# Designing a minibinder for the UPF0342 protein HPY66_3350

The target is the UPF0342 protein HPY66_3350 from Bacillota.

Target sequence: MNPYDIAHQLARTLKDSPEYKEYRELKKVVDADEEKKKIVEDFRKKQYELQTMKAMGQDIGEGEMEKLHYLYNLASMDENIKSLIRAEQRLGQLLTDIYKIIGDALKPEEQI

Starting binder: MSFIEKLSNFLRRYRREALEKGSAKPIPEKQLENMDSAIAMQRNGVVLHEPDPERAMRKLAQLIALADEVERIKNQ

Folding the sequences together gives this model.
């Protein structure tokens, strides 16, 4: 079986996975409600901003942490948003792990 | 400037200082953990939201390489 056949099998397996199905269904529900969609977007935007600052060694002020906690608490009031956030983490990790397996297999040096 | 560019520049400067001085000021462990967390979040964003497969693969390769560099720094 050549790599293209296996890649298509992997894609079908991923589309049928519980992780992908759960993510797709929750995203549909949340995105259909513009207010919930904005809550998730605001939370993610602040999350990315603060994570980048921390990675660069910048101090995060108490006021910025309070803003993040507020947005998280607002998102947490809705069970579908909470479930979407968790589903995104699970699916994203699964896909990243698959990409890393491929990348590690193709590294030219210092393979063990 | 993107996250990938910012972190890549930071680590490049760190390596340059290490070579020029024979050693570099250690990156605090908490900052290294924050780099790992930020990289993981960026990877999830790419796999979930980047519509162009070629761009997605390129960004993932860059993020994986950054994670590997952080791991090497942790082990020095």
């Amino acid at each position: 079986m050549n790599p293209y056949d296996i890649a298509h099998q992997l894609a079908r397996t991923l589309k049928d996975s519980p992780e992908y199905k759960e993510y797709r269904e929750l995203k549909k529900v949340v995105d259909a409600d513009e207010e919930k969609k904005k809550i998730v977007e605001d939370f993610r935007k602040k999350q990315y901003e603060l994570q980048t600052m921390k990675a660069m060694g910048q101090d995060i002020g108490e006021g910025e942490m309070e803003k993040l906690h507020y947005l998280y608490n607002l998102a947490s009031m809705d069970e579908n948003i909470k479930s979407l956030i968790r589903a995104e983490q699970r699916l994203g990790q699964l896909l990243t792990d698959i990409y890393k397996i491929i990348g590690d297999a193709l590294k030219p040096e210092e393979q063990i | 400037m993107s996250f990938i560019e910012k972190l890549s520049n930071f680590l490049r400067r760190y390596r340059r200082e290490a070579l020029e001085k024979g050693s570099a000021k250690p990156i605090p462990e908490k900052q290294l953990e924050n780099m790992d967390s930020a990289i993981a979040m960026q990877r999830n964003g790419v796999v979930l939201h980047e519509p162009d497969p070629e761009r997605a693969m390129r960004k993932l390769a860059q993020l994986i390489a950054l994670a590997d560099e952080v791991e090497r720094i942790k082990n020095q």

All structures and effects on binding described here come from computation, not from experiment.

## Helix 2 and the helices beside it

The starting binder serves as the initial reference. The first variant changes Lys6 to Glu in binder helix 1 and Arg43 to Gln in helix 2. Lys6 lies against target Met56, and Arg43 against target Thr96. Together the substitutions are predicted to diminish binding sharply, and the binder cannot be placed reliably. Reversing one positive charge while removing another may be responsible, but the two effects cannot be separated, and neither substitution is kept.

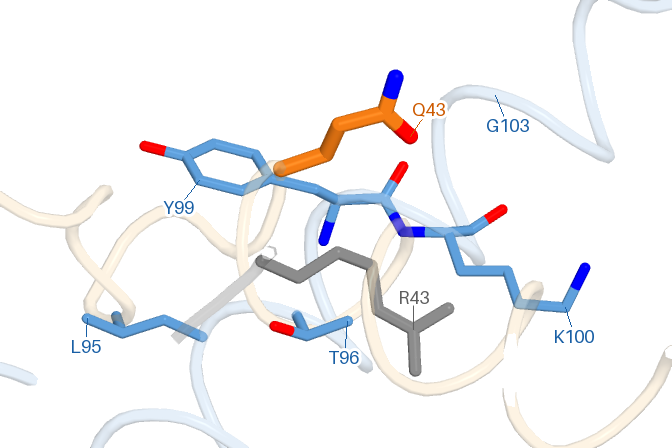
Arg43 to Gln, overlaid on the reference pose near target Leu95, Thr96 and Tyr99, with the old side chain gray, the new one orange and target residues blue, as in all close-ups. Dashes in these pictures mark polar contacts in a single prediction; the text counts only contacts that most of the models share.

Ala38 to Thr enlarges a helix 2 residue that sits against target Gln51. This variant is far less likely to bind, by the model, and has no dependable bound arrangement. Threonine branches at its beta carbon, right beside the backbone, so it may crowd a spot where alanine's methyl group fits. Alanine stays.

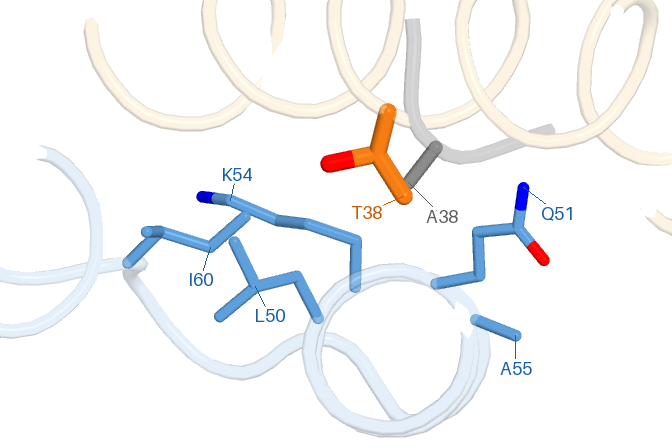
Ala38 to Thr beside target Gln51, Lys54 and Ala55.

Farther along helix 2, Val47 to Ile lengthens a side chain that touches target Leu95 and Tyr99. Predicted binding is essentially unchanged. Isoleucine keeps the Leu95 contact but not the one with Tyr99, so its extra carbon seems to buy nothing here, and the reference retains valine.

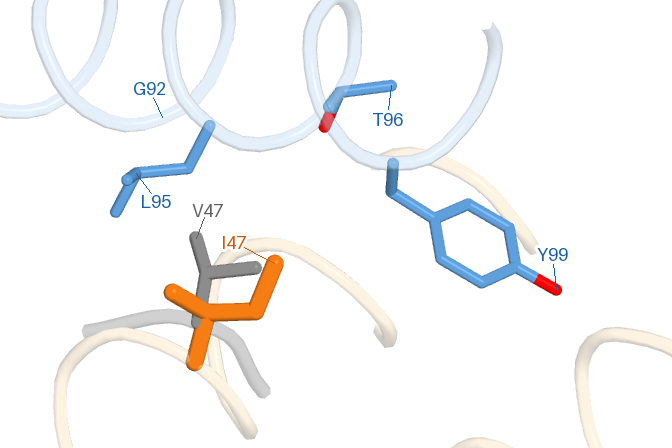
Val47 to Ile with target Leu95 and Tyr99.

Met41 to Thr shortens a helix 2 residue that spreads across target Gln47, Tyr48 and Gln51. The result is a much poorer predicted binder, whose position on the target is uncertain. Methionine is long, flexible and nonpolar, and a short, partly polar threonine probably cannot cover the same surface. Met41 is retained.

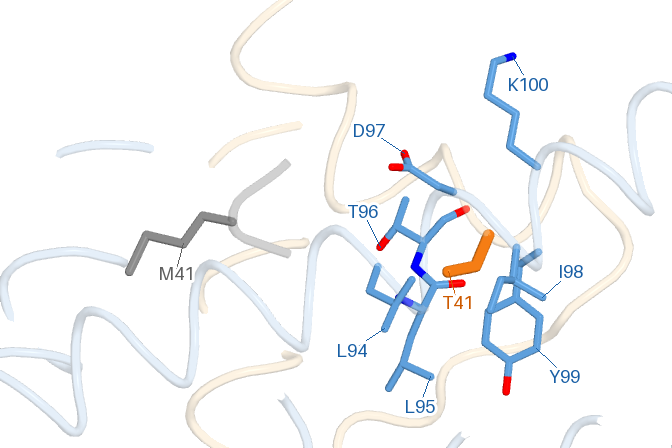
Met41 to Thr, overlaid on the reference pose, with target residues Leu94 through Lys100.

The next variant combines Asn44 to Tyr in helix 2 with Met57 to Leu in helix 3. Asn44 rests on target Gly92 and hydrogen-bonds to the backbone of target Gln93, while Met57 touches target Tyr99. By the model, the pair is much less likely to bind, and no trustworthy complex emerges. A tyrosine ring could be too large for asparagine's close approach to the target backbone, although Leu57 may also contribute. Both are dropped.

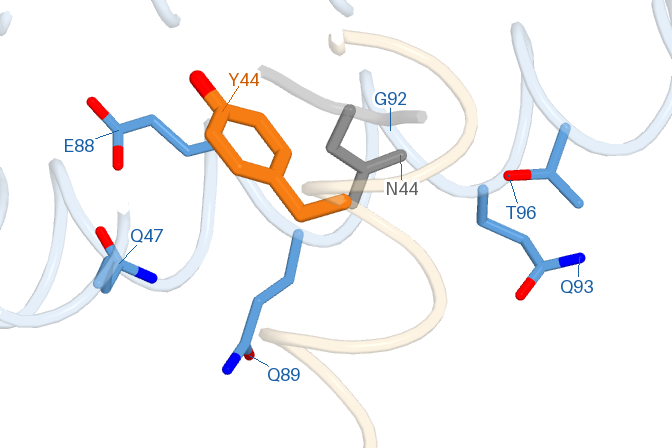
Asn44 to Tyr near target Gly92, Gln93 and Thr96.

## The edges of the interface

Ile64 to Ala trims a helix 3 residue that only grazes target Tyr99 and Lys100. The substitution is predicted to boost binding, and this variant becomes the reference. Ala64 makes no consistent contact with the target, so direct contacts do not explain the gain. Removing bulk may let the binder's helices settle differently.

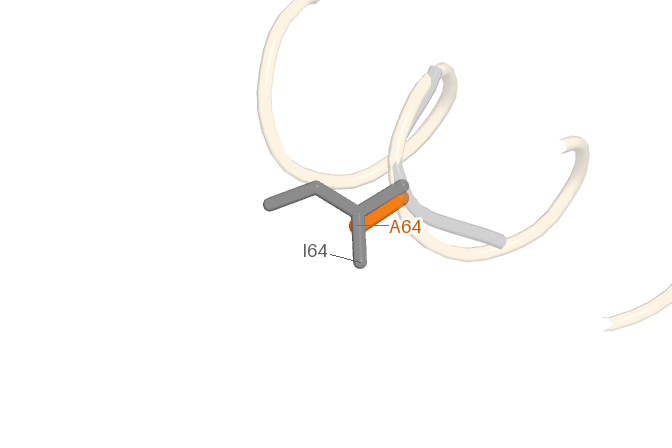
Ile64 to Ala, with the earlier binder overlaid on the variant's pose and no target residue near enough to be drawn.

In helix 1, Phe10 to Val removes an aromatic ring that leans on target Met56. The variant is about as likely to bind as the reference, by the model. Valine only brushes Met56, which suggests that close contact from this position adds little. The reference keeps Phe10.

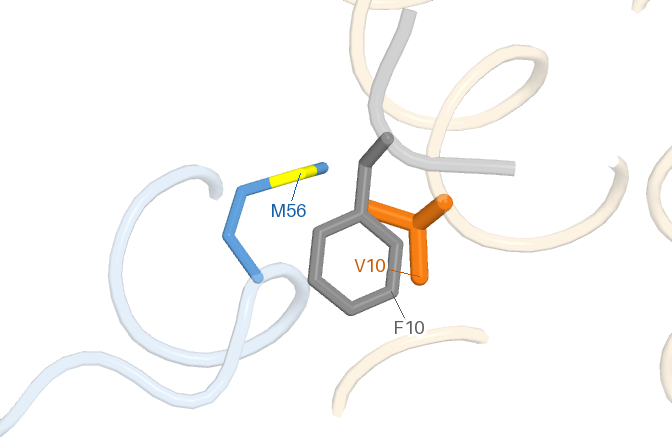
Phe10 to Val beside target Met56.

Val47 to Ile now returns in the Ala64 background, where the valine touches target Leu95. This time it gives a better predicted binder and joins the reference. Ile47 itself makes only glancing contact with Leu95, but its neighbours shift. Binder Arg43 gains target Tyr99, and binder Asn44 gains Leu95 and a hydrogen bond to the backbone of target Gly92, while binder Leu48 loses target Glu88. The benefit probably comes from this reseating of helix 2, and it shows how a substitution's effect can depend on the surrounding sequence.

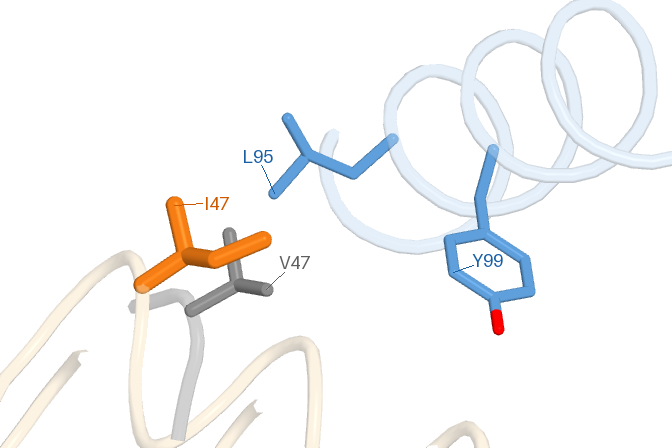
Val47 to Ile in the Ala64 background, with target Leu95 and Tyr99.

## Nonpolar contacts at target Leu91, Leu95 and Met56

Leu48 to Trp puts the largest side chain at a helix 2 position that nestles against target Leu91 and Leu95. Binding is predicted to diminish greatly. Tryptophan still reaches both leucines, but binder Asn44 loses its side-chain packing against target Gly92. The rigid ring may disturb the way the neighbouring turn of the helix sits. Leucine remains.

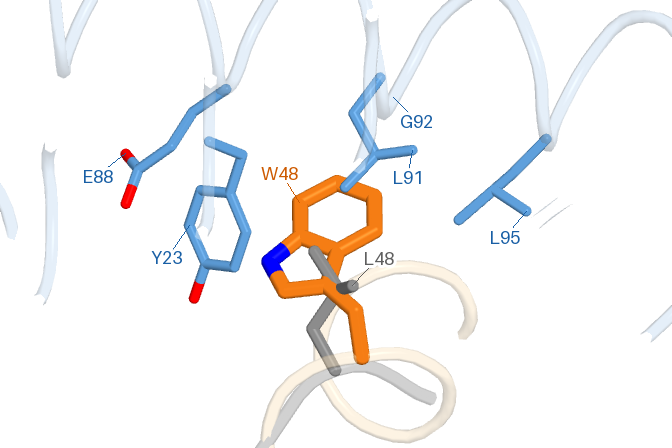
Leu48 to Trp among target Tyr23, Leu91, Gly92 and Leu95.

Leu48 to Ile presents the same two target leucines with a side chain of equal size but different shape. This variant is a far poorer predicted binder, with no reliable placement, and is set aside. Isoleucine branches one carbon nearer the backbone than leucine does, so the site appears to read shape as well as hydrophobicity.

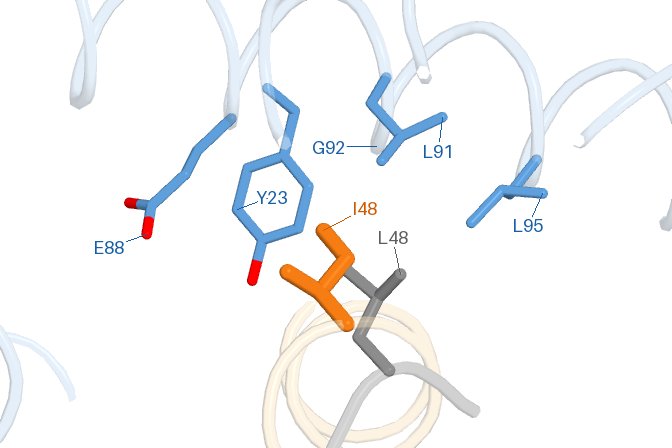
Leu48 to Ile with target Tyr23, Leu91 and Leu95.

Phe10 to Leu revisits helix 1, where the ring now lies only loosely against target Met56. The model finds no appreciable change in the likelihood of binding. Leucine makes firmer contact with Met56, yet like valine it performs much as phenylalanine does. Position 10 seems tolerant of different nonpolar residues, and Phe10 stays.

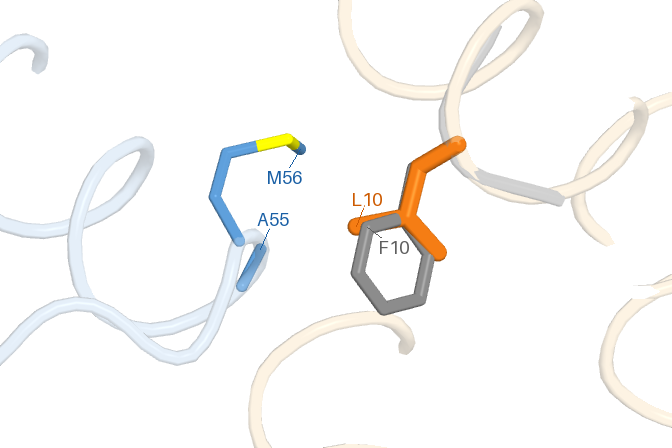
Phe10 to Leu near target Ala55 and Met56.

Phe3 to Met in helix 1 is paired with Leu48 to Phe. Phe3 rests against target Thr52, and Leu48 against target Leu91 and Leu95. The combination is much less likely to bind, by the model, and is not adopted. Both new residues preserve those contacts, and Phe48 adds target Tyr23. Binder Lys6 also gains target Thr52, and binder Asn34 forms a backbone hydrogen bond with target Gln51, but binder Asn44 loses Leu95. Added contacts need not mean a better fit, though this variant alone cannot show which substitution is responsible.

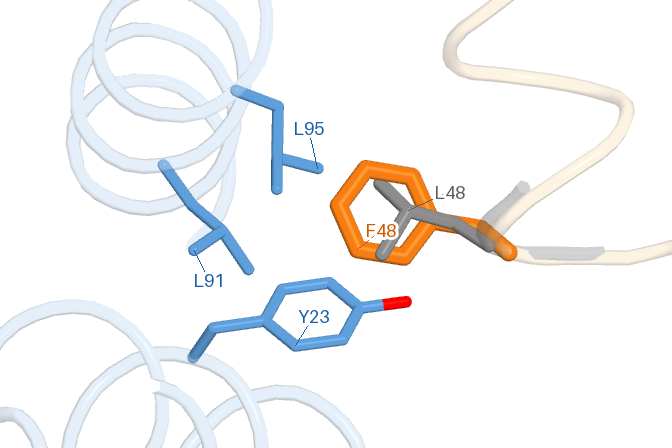
Leu48 to Phe, from the double substitution, with target Tyr23, Leu91 and Leu95.

## Along the face of helix 2

Met35 to Leu alters the residue that covers target Ala55. It yields a poorer predicted binder, so methionine is kept. Leucine still touches Ala55, while in helix 1 binder Phe3 gains target Met56 and binder Lys6 loses it. The branched side chain may nudge helix 1 into a less favorable position than the slender methionine allows.

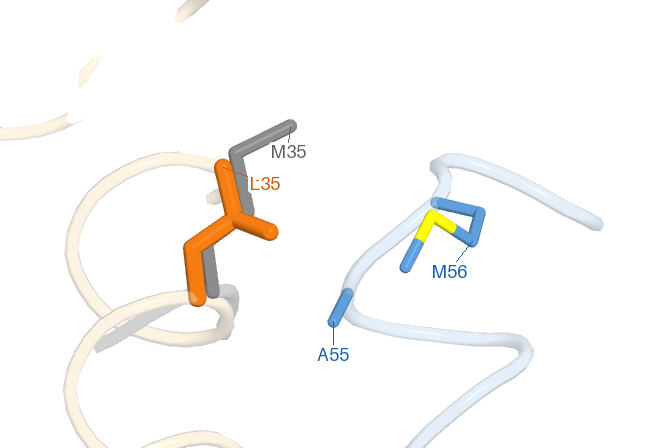
Met35 to Leu beside target Ala55 and Met56.

Ser37 to Phe places a ring where a small polar residue skims target Gln51. This is predicted to diminish binding severely, leaving the bound arrangement unresolved. There may be too little room for a ring, although serine's faint contact offers little evidence either way. Ser37 stays.

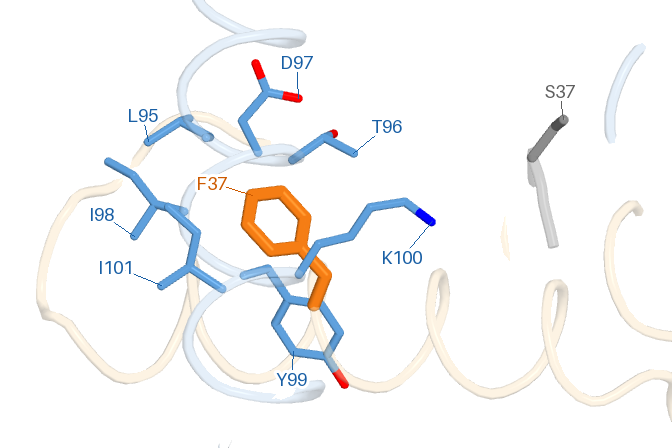
Ser37 to Phe, overlaid on the reference pose, with target residues Leu95 through Ile101.

Leu48 to Phe is next made alone, again at the contact with target Leu91 and Leu95. The variant is a much poorer predicted binder and is discarded. As in the double substitution, the ring holds both leucines and reaches target Tyr23, while binder Asn44 loses Leu95. Phe48 is therefore sufficient for a large predicted loss, and the effect of Met3 remains unknown. Like tryptophan, phenylalanine seems to fit at the expense of Asn44.

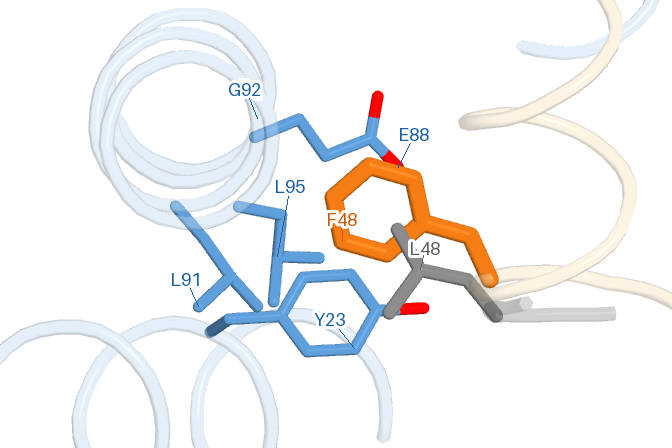
Leu48 to Phe alone, with target Tyr23, Leu91 and Leu95.

Ala40 to Ile adds bulk at a position in light contact with target Thr96. By the model, binding becomes far less likely, and the binder finds no convincing position. As at position 38, a beta-branched residue may crowd its surroundings, and it also favors a helix less than alanine does. Ala40 is retained.

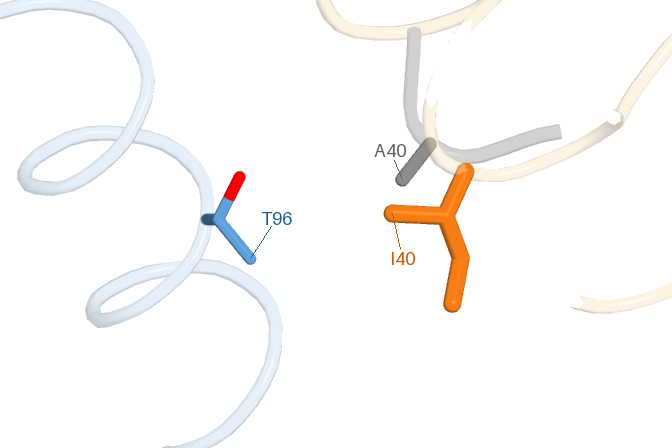
Ala40 to Ile next to target Thr96.

Arg43 to Ala cuts back the long side chain that lies against target Tyr99. A large drop in predicted binding follows, and arginine is kept. Alanine has no lasting contact with the target, and binder Asn44 loses target Leu95. Arginine can lay its chain and flat, charged tip against an aromatic ring, which may steady this part of the helix. Its loss could also have contributed to the result of the earlier variant containing Gln43.

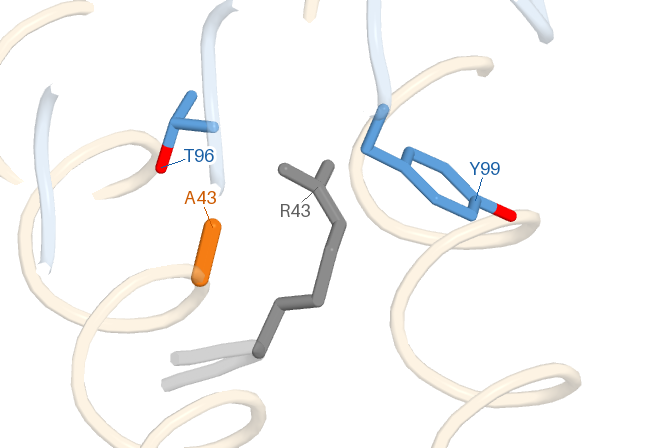
Arg43 to Ala near target Thr96 and Tyr99.

Leu48 to Val offers target Leu91 and Leu95 a smaller nonpolar partner. This variant is much less likely to bind, by the model, and cannot be positioned with confidence, so Leu48 stays. Valine is shorter than leucine and shares isoleucine's early branch. Taken with the aromatic variants, this suggests that the site needs both leucine's size and its shape.

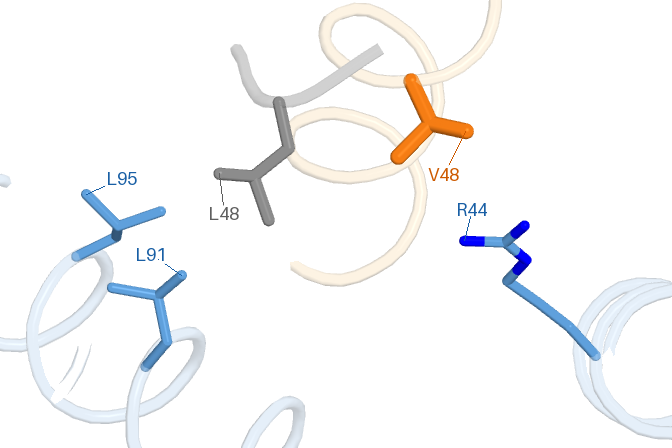
Leu48 to Val, overlaid on the reference pose, with target Arg44, Leu91 and Leu95.

## The surface around target Tyr48 and Met56

Lys6 to Gln in helix 1 comes together with Gln42 to Phe in helix 2. Lys6 lies along target Met56, and Gln42 against target Tyr48. The pair is predicted to boost binding, and both substitutions enter the reference. Each new residue keeps its predecessor's partner. Phenylalanine may offer Tyr48 a better nonpolar, ring-to-ring contact, while glutamine covers Met56 without carrying a charge. Neither is tested alone, so the gain belongs to the pair.

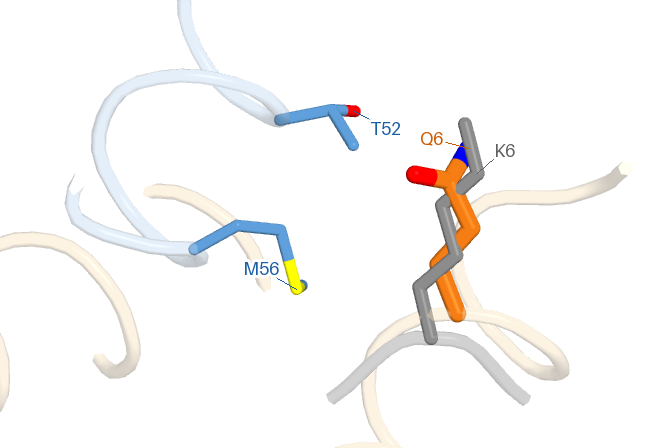
Lys6 to Gln with target Thr52 and Met56.

## What the target favors

The best design carries Lys6 to Gln, Gln42 to Phe, Val47 to Ile and Ile64 to Ala. It is a far better predicted binder than the starting sequence, and its interface is modelled with confidence.

Final binder: MSFIEQLSNFLRRYRREALEKGSAKPIPEKQLENMDSAIAMFRNGVILHEPDPERAMRKLAQLAALADEVERIKNQ

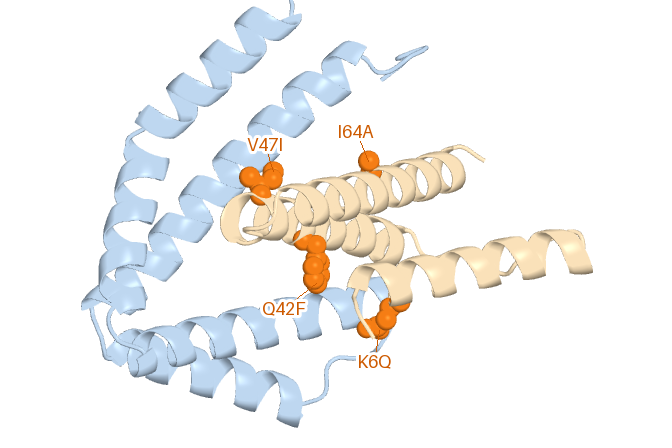
The final complex, with the target pale blue, the binder pale orange and the side chains that differ from the start shown as orange spheres.

The predictions favor an interface carried mainly by binder helix 2. They call for leucine at position 48 against target Leu91 and Leu95, a long, flexible methionine at 41 across target Tyr48 and Gln51, and arginine at 43 against target Tyr99. Methionine at 35 suits target Ala55 better than leucine does. Binder Asn44 hydrogen-bonds to the backbone of target Gly92 and to target Thr96, and its contacts are a recurring casualty of unfavorable substitutions nearby.

Other polar contacts are modelled but untested: binder Gln31 hydrogen-bonds to the backbone of target Ala55 and Met56, and binder His49 to target Arg44 and Glu88. In helix 1, Phe3 covers target Thr52, Gln6 and Leu7 cover target Met56, and position 10 accepts several nonpolar side chains. Gln6 is favored together with Phe42, which meets target Tyr48, and Ile47 is favored once position 64 is alanine.

The predictions argue against enlarging the small binder residues at 37, 38 and 40, shortening those at 41 and 43, or putting aromatic or beta-branched residues at 48. On this target they favor side chains that let helix 2 sit closely, even over larger ones that reach more of the surface.